The target is a DNA-binding CsgD family transcriptional regulator from Sphingomonas, possibly a single domain of it.

Target sequence: MGMGDASPHPRDDNALTEREKTTLRLLLAGHDAKSIARELELSVHTVNERLRDARRKLGVASSREAARRLAAS

The binder is a 115-residue nanobody, starting from: EVQLVESGGGLVQAGESLRLSCAASGSDYDFITMGWYRQPPGKQREGVAAIILGISKEYAESVKGRFAISKANAKNTVYLQMNSLRPEDTAVYYCKVSRGGVRYWGQGTQVTVSS

Predicted structure:
């Protein structure tokens, strides 16, 4: 089930997309990229792209740190 | 063995609303993904709405602003509120739940929207 950003406003290029948030929440819940791919019916490549983009947007080197920052906000 | 019981389908006129529900039984654990798919007449099954981890919601573009997905706390029950129904929403609607890559489908409930 692939959905775009539901907001009608102009995008903030540094804002996490809903798909990136979902991926990070699953990571924090204990899933790895392979498990996330299986759960969301995506390729591992797509999951890794989302995690890379999330790390870039949050300015962190680790996907788990990105997930923790999302959970703290 | 997980069983899904769907309800709430029926025949309505365009512009009316329906609320679908799907109750999952036979499991003590929460599902990671719960959602709704539909199969219009003569077409392939397509995704409609999903709720992931009980909080992240995704919708097909064709239903955004008209449909709302929600989950009942502690019941493994998912709802689809369908407002402003159109004839093109006519389809068999299926509940789907999943955890750990294991997926369960409901039997489907018919929604028919006449003009």
């Amino acid at each position: 089930m692939g959905m775009g950003d539901a907001s009608p406003h102009p995008r903030d290029d540094n804002a996490l997309t809903e798909r990136e948030k979902t991926t990070l929440r699953l990571l924090l819940a204990g899933h790895d990229a392979k498990s996330i791919a299986r759960e969301l019916e995506l390729s591992v490549h797509t999951v890794n792209e989302r995690l890379r983009d999330a790390r870039r947007k949050l300015g962190v080197a680790s996907s788990r740190e990105a997930a923790r920052r999302l959970a703290a906000s | 063995e997980v069983q899904l019981v769907e309800s709430g389908g029926g025949l309505v006129q365009a512009g009316e609303s329906l609320r679908l529900s799907c109750a999952a039984s036979g499991s003590d654990y929460d599902f990671i993904t719960m959602g709704w798919y539909r199969q219009p007449p003569g077409k392939q099954r397509e995704g409609v709405a999903a709720i992931i981890l009980g909080i992240s919601k995704e919708y097909a573009e064709s239903v955004k602003g008209r449909f709302a997905i929600s989950k009942a706390n502690a019941k493994n029950t998912v709802y689809l509120q369908m407002n402003s129904l159109r004839p093109e929403d006519t389809a068999v609607y299926y509940c789907k739940v999943s955890r750990g890559g294991v997926r369960y489908w409901g039997q489907g409930t018919q929604v028919t929207v006449s003009s």

The site comprises target E18, R19, T22, R25, L26, A29, R38, E39 and L40 in helices, with H31 and E41 in loops. Numbering runs sequentially along each chain rather than by an antibody scheme. Every structure and binding outcome here comes from computation, not experiment.

The first variant combines K96->F and R103->H in CDR3. Both original residues form salt bridges with target E41, and R103 also rests against it. The pair is predicted to bind less well than the starting design. No reliable pose emerges, but losing positive charge beside the glutamate is a plausible cause.

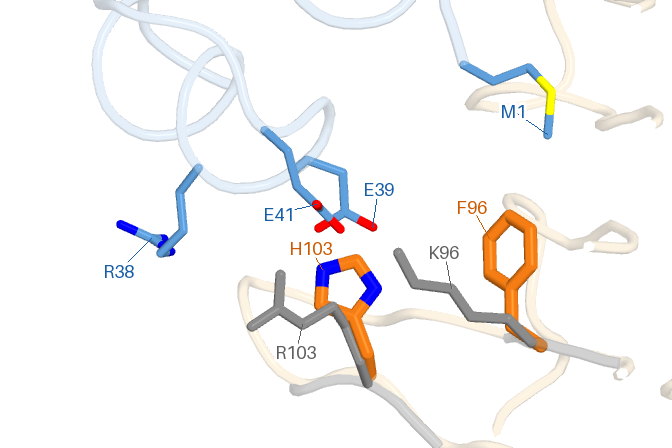
K96->F and R103->H overlaid on the earlier pose, with old side chains gray, new ones orange, and target M1, R38, E39 and E41 blue. Each close-up shows one of several predicted models, with close polar atoms joined by dashes; the text counts only contacts that most of the models share.

Next come I52->S in CDR2 and G101->Y in CDR3. I52 lies against target T22, while the G101 backbone hydrogen-bonds to target E39. This variant is modelled to bind less tightly than the start. Its placement is uncertain, and either lost hydrophobic bulk or a crowded loop could be responsible.

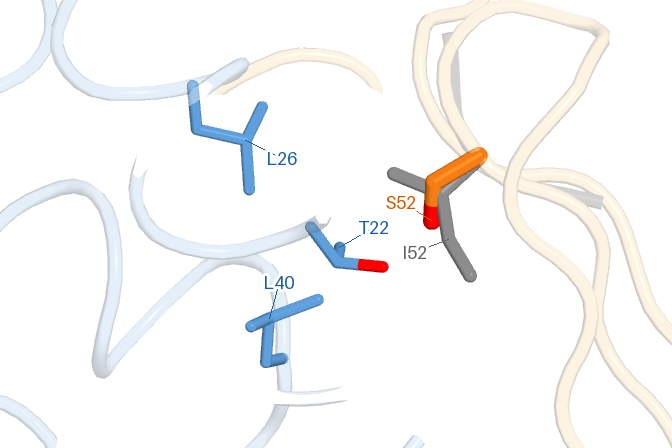
I52->S with target T22, L26 and L40.

L53->K changes a CDR2 leucine nestled against target R25 and L26. Predicted binding deteriorates versus the start. There is no dependable pose, though lysine would presumably be ill suited to a positive arginine and a nonpolar leucine as neighbours.

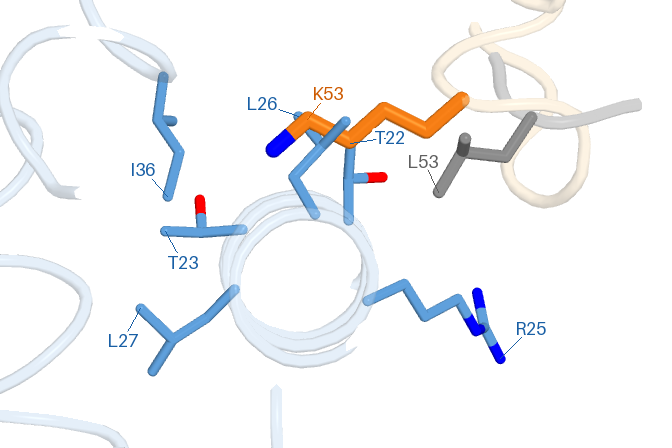
L53->K overlaid on the earlier pose, near target T22, R25 and L26.

T33->V alters a CDR1 residue grazing target E39, while R103->F replaces the arginine paired with target E41. The computed outcome is a large gain, and both swaps carry forward. V33 brushes target E39 and L40, and F103 lies against target E41 without a salt bridge. The ring may cover the glutamate's carbon stem at a lower desolvation cost than arginine, but neither swap is tested alone.

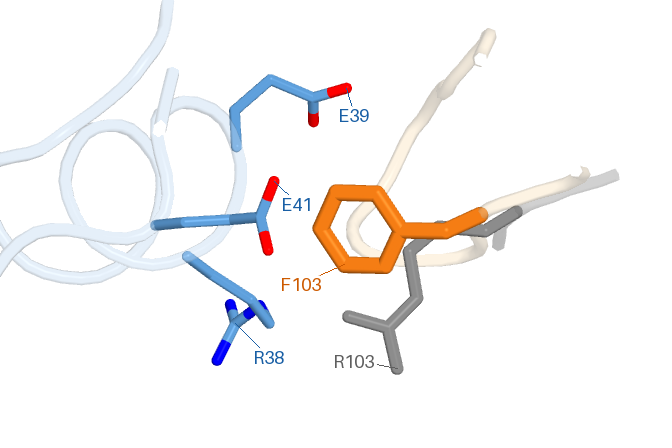
R103->F with target R38, E39 and E41.

S98->G removes a CDR3 side chain from a residue that hydrogen-bonds to target E39. After the swap, predicted affinity is much higher, making this the best design so far. G98 keeps only faint contact with target E39, so the contacts do not explain the gain. Glycine may let the loop settle into a shape worth more than the hydrogen bond.

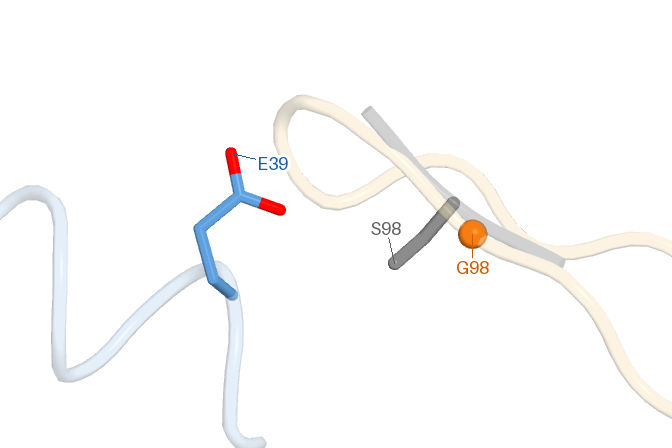
S98->G with target E39.

V33->F enlarges the residue brushing target E39 and L40. The binder is expected to be on par with the best design so far, and valine stays. F33 reaches target M1, but contact with a probably mobile chain end may be worth little.

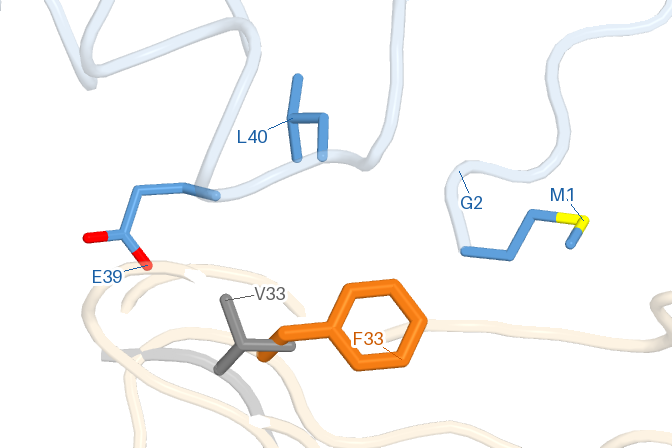
V33->F with target M1, G2, E39 and L40.

K57->Y changes a CDR2 lysine skimming target E18, and K96->R changes the one salt-bridged to target E41. This variant is predicted to bind less tightly than the best design so far. Y57 remains peripheral and R96 keeps the bridge, so the contacts leave the loss unexplained.

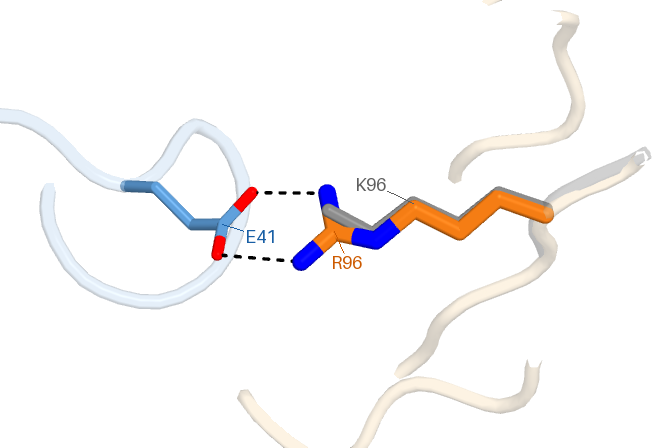
K96->R with target E41.

G100->D and F103->W both fall in CDR3, where the G100 backbone hydrogen-bonds to target E39 and F103 leans on target E41. Modelled binding weakens. W103 touches both glutamates, while D100 keeps the backbone bond but brings its negative charge close to target E39. Repulsion is a likely contributor, although the larger ring may also matter.

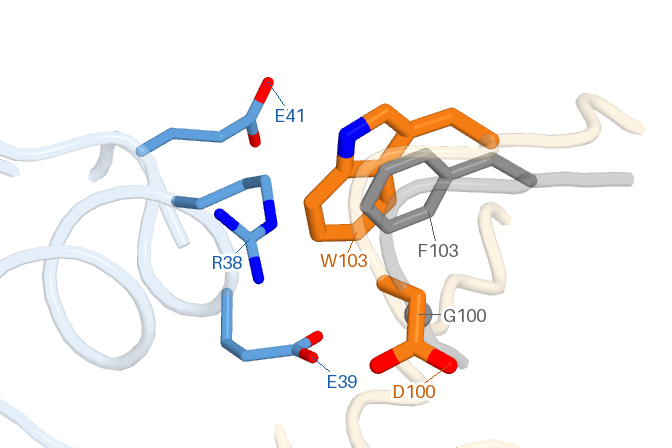
G100->D and F103->W with target R38, E39 and E41.

V33->I adds a carbon to the valine at the edge of target E39 and L40. Against the best design so far, the computed outcome is a wash, and V33 is retained. Like phenylalanine, isoleucine meets target M1, suggesting room for various hydrophobic side chains with no reward for size.

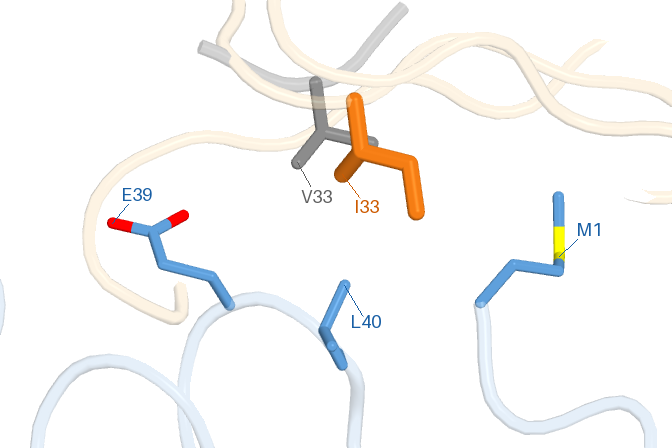
V33->I with target M1, E39 and L40.

G100->K puts a positive side chain on the residue whose backbone bonds to target E39. Afterwards, predicted affinity is lower. The backbone bond survives, but no salt bridge forms. Since a complementary charge does not help, glycine's small size or backbone freedom may be what counts here.

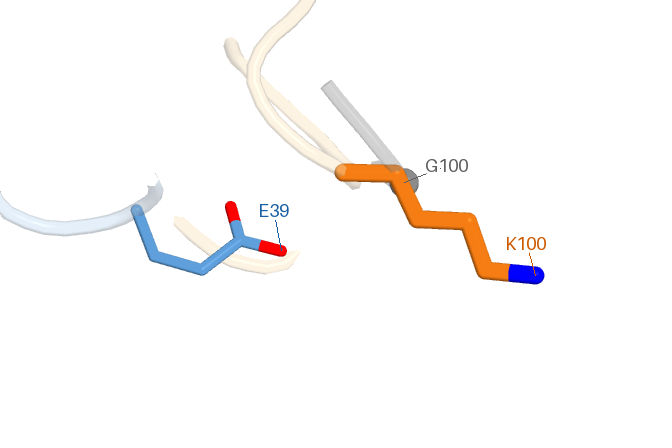
G100->K with target E39.

S56->G and R99->G strip side chains from CDR2 and CDR3. S56 sits against target T22 and hydrogen-bonds to target R25, whereas R99 only grazes target E39. The binder is predicted to be far inferior to the best design so far. The pose shifts, both glycines make only glancing contact, and binder E58 loses its hydrogen bond to target T22. Serine may help hold CDR2 in register, though added flexibility in CDR3 could share the blame.

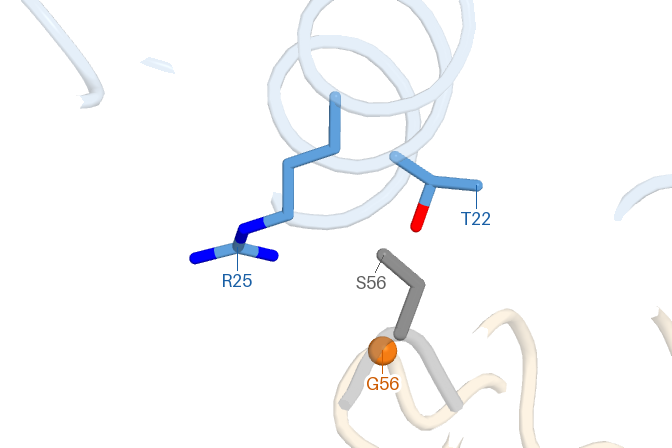
S56->G with target T22 and R25.

K57->S and F103->W replace the lysine skimming target E18 and the ring against target E41. This variant is expected to bind less tightly than the best design so far. The new residues keep those contacts, but the bond from binder E58 to target T22 disappears. That loss may explain the result, and either swap could cause it.

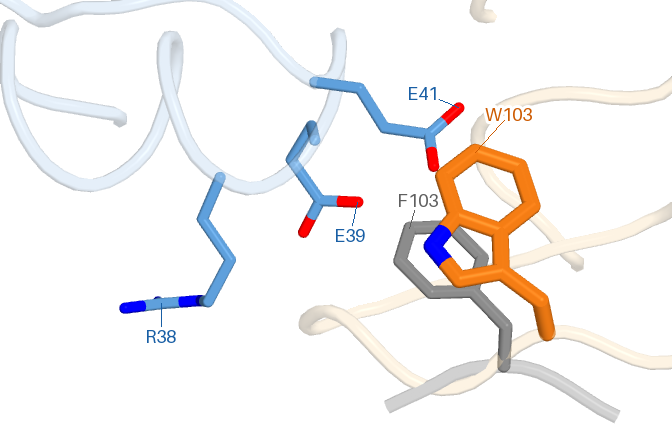
F103->W with target R38, E39 and E41.

E58->Q neutralizes the CDR2 glutamate bonded to target T22, and G101->S changes a glycine now lightly touching target R38 and E39. Predicted binding deteriorates sharply, with no trustworthy pose. An amide may accept the threonine's hydrogen bond less well than a carboxylate, or serine may restrict the CDR3 loop.

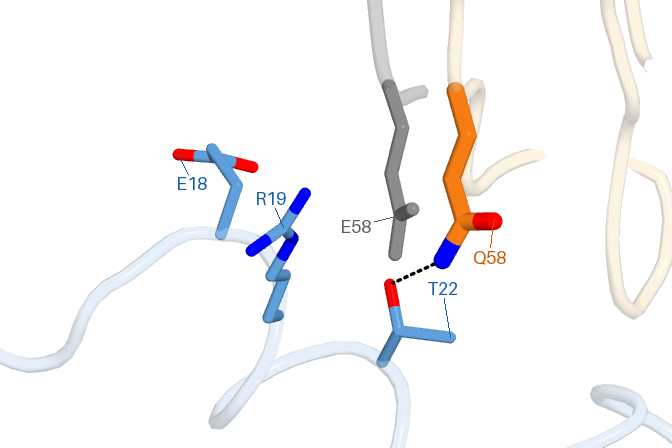
E58->Q with target E18, R19 and T22.

L53->W puts a bulky aromatic in place of the leucine against target R25 and L26. The computed outcome is a large loss. W53 gives up those contacts and rests on target A29 instead. Taken with the lysine variant, this suggests that the spot needs a side chain both nonpolar and moderate in size.

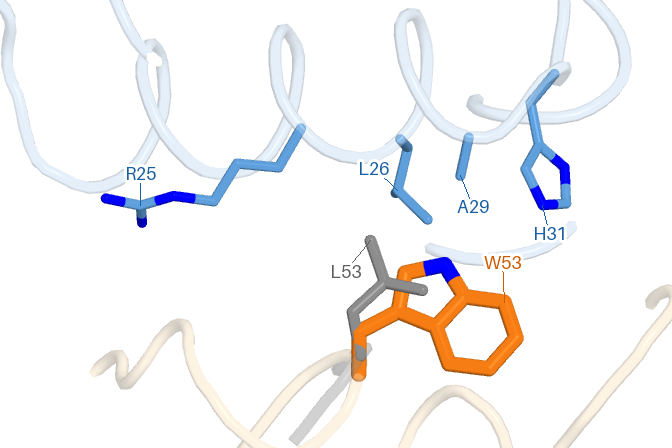
L53->W with target R25, L26, A29 and H31.

G100->Y adds a ring where the binder backbone bonds to target E39. Modelled affinity falls below that of the best design so far. Yet the bond persists, Y100 reaches target H31, and target E39 gains a backbone bond from binder G101 and contact with binder F103. These additions do not explain a loss, but a cost in loop shape would fit all the replacements of G100.

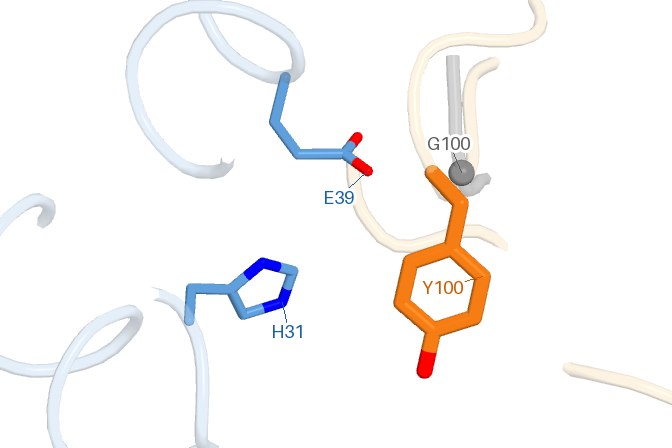
G100->Y with target H31 and E39.

D28->N changes a CDR1 residue with no lasting target contact, while F103->R returns arginine in place of the ring against target E41. The pair is predicted to make the binder inferior to the best design so far. N28 stays out of contact. R103 lies against target E41, restores the salt bridge and hydrogen-bonds to the backbone of target R38 and E39. These bonds may not repay the cost of stripping water from arginine, although an effect of the lost D28 charge cannot be excluded.

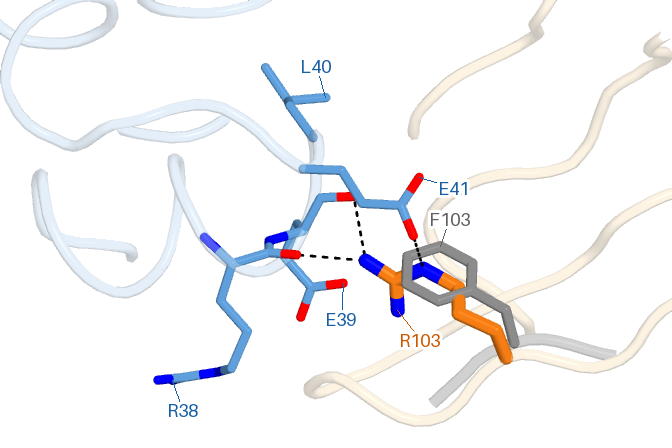
F103->R with target R38, E39, L40 and E41.

I52->T and E58->Y both alter CDR2, where I52 now fits against target T22, L26 and L40 and E58 hydrogen-bonds to target T22. This variant is computed to bind far less tightly than the best design so far. It cannot be placed with confidence. Threonine may cover the hydrophobic patch poorly, and tyrosine may fail to replace the glutamate's bond.

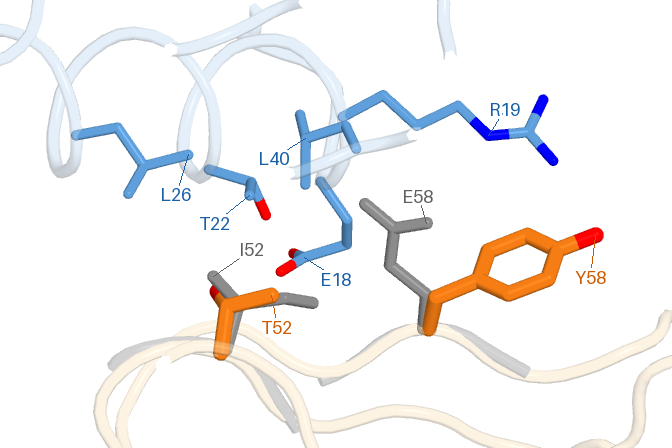
I52->T and E58->Y overlaid on the earlier pose, with target E18, R19, T22, L26 and L40.

The best design overall carries T33->V, S98->G and R103->F. It is predicted to bind far better than the start, with moderate confidence in the modelled interface.

Final sequence: EVQLVESGGGLVQAGESLRLSCAASGSDYDFIVMGWYRQPPGKQREGVAAIILGISKEYAESVKGRFAISKANAKNTVYLQMNSLRPEDTAVYYCKVGRGGVFYWGQGTQVTVSS

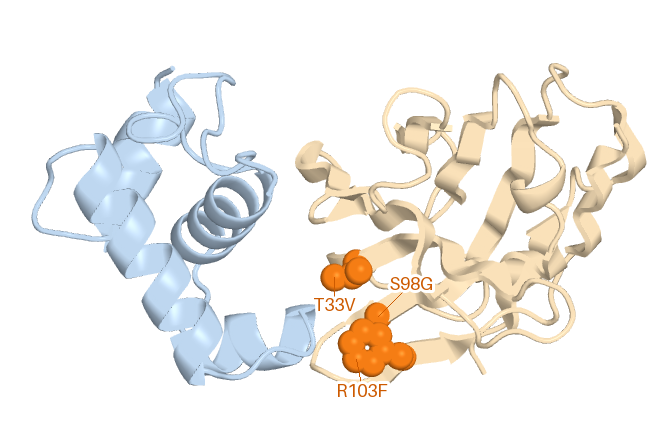
The final complex, with the target pale blue, the binder pale orange and side chains that differ from the start as orange spheres.

The predictions favor a CDR2 with medium-sized aliphatic side chains: I52 against target T22, L26 and L40, L53 against target R25 and L26, and I55 against target R25. Beside them, binder S56 and E58 supply hydrogen bonds to target R25 and T22, respectively. Lysine and tryptophan at binder position 53 are disfavored. So are small polar residues at 52 and replacements at 56 or 58, though that evidence comes from paired swaps.

Around target E39 and E41, the favored binder has I32 against the former, with the K96 salt bridge and the F103 ring on the latter. Variants carrying arginine or tryptophan at 103 fare worse, always alongside another swap. Binder position 33 accepts valine, isoleucine or phenylalanine about equally. The clearest single-swap preferences in CDR3 are glycine over serine at 98, and glycine at 100, whose backbone bonds to target E39. The predictions argue against giving up those glycines merely to add contacts.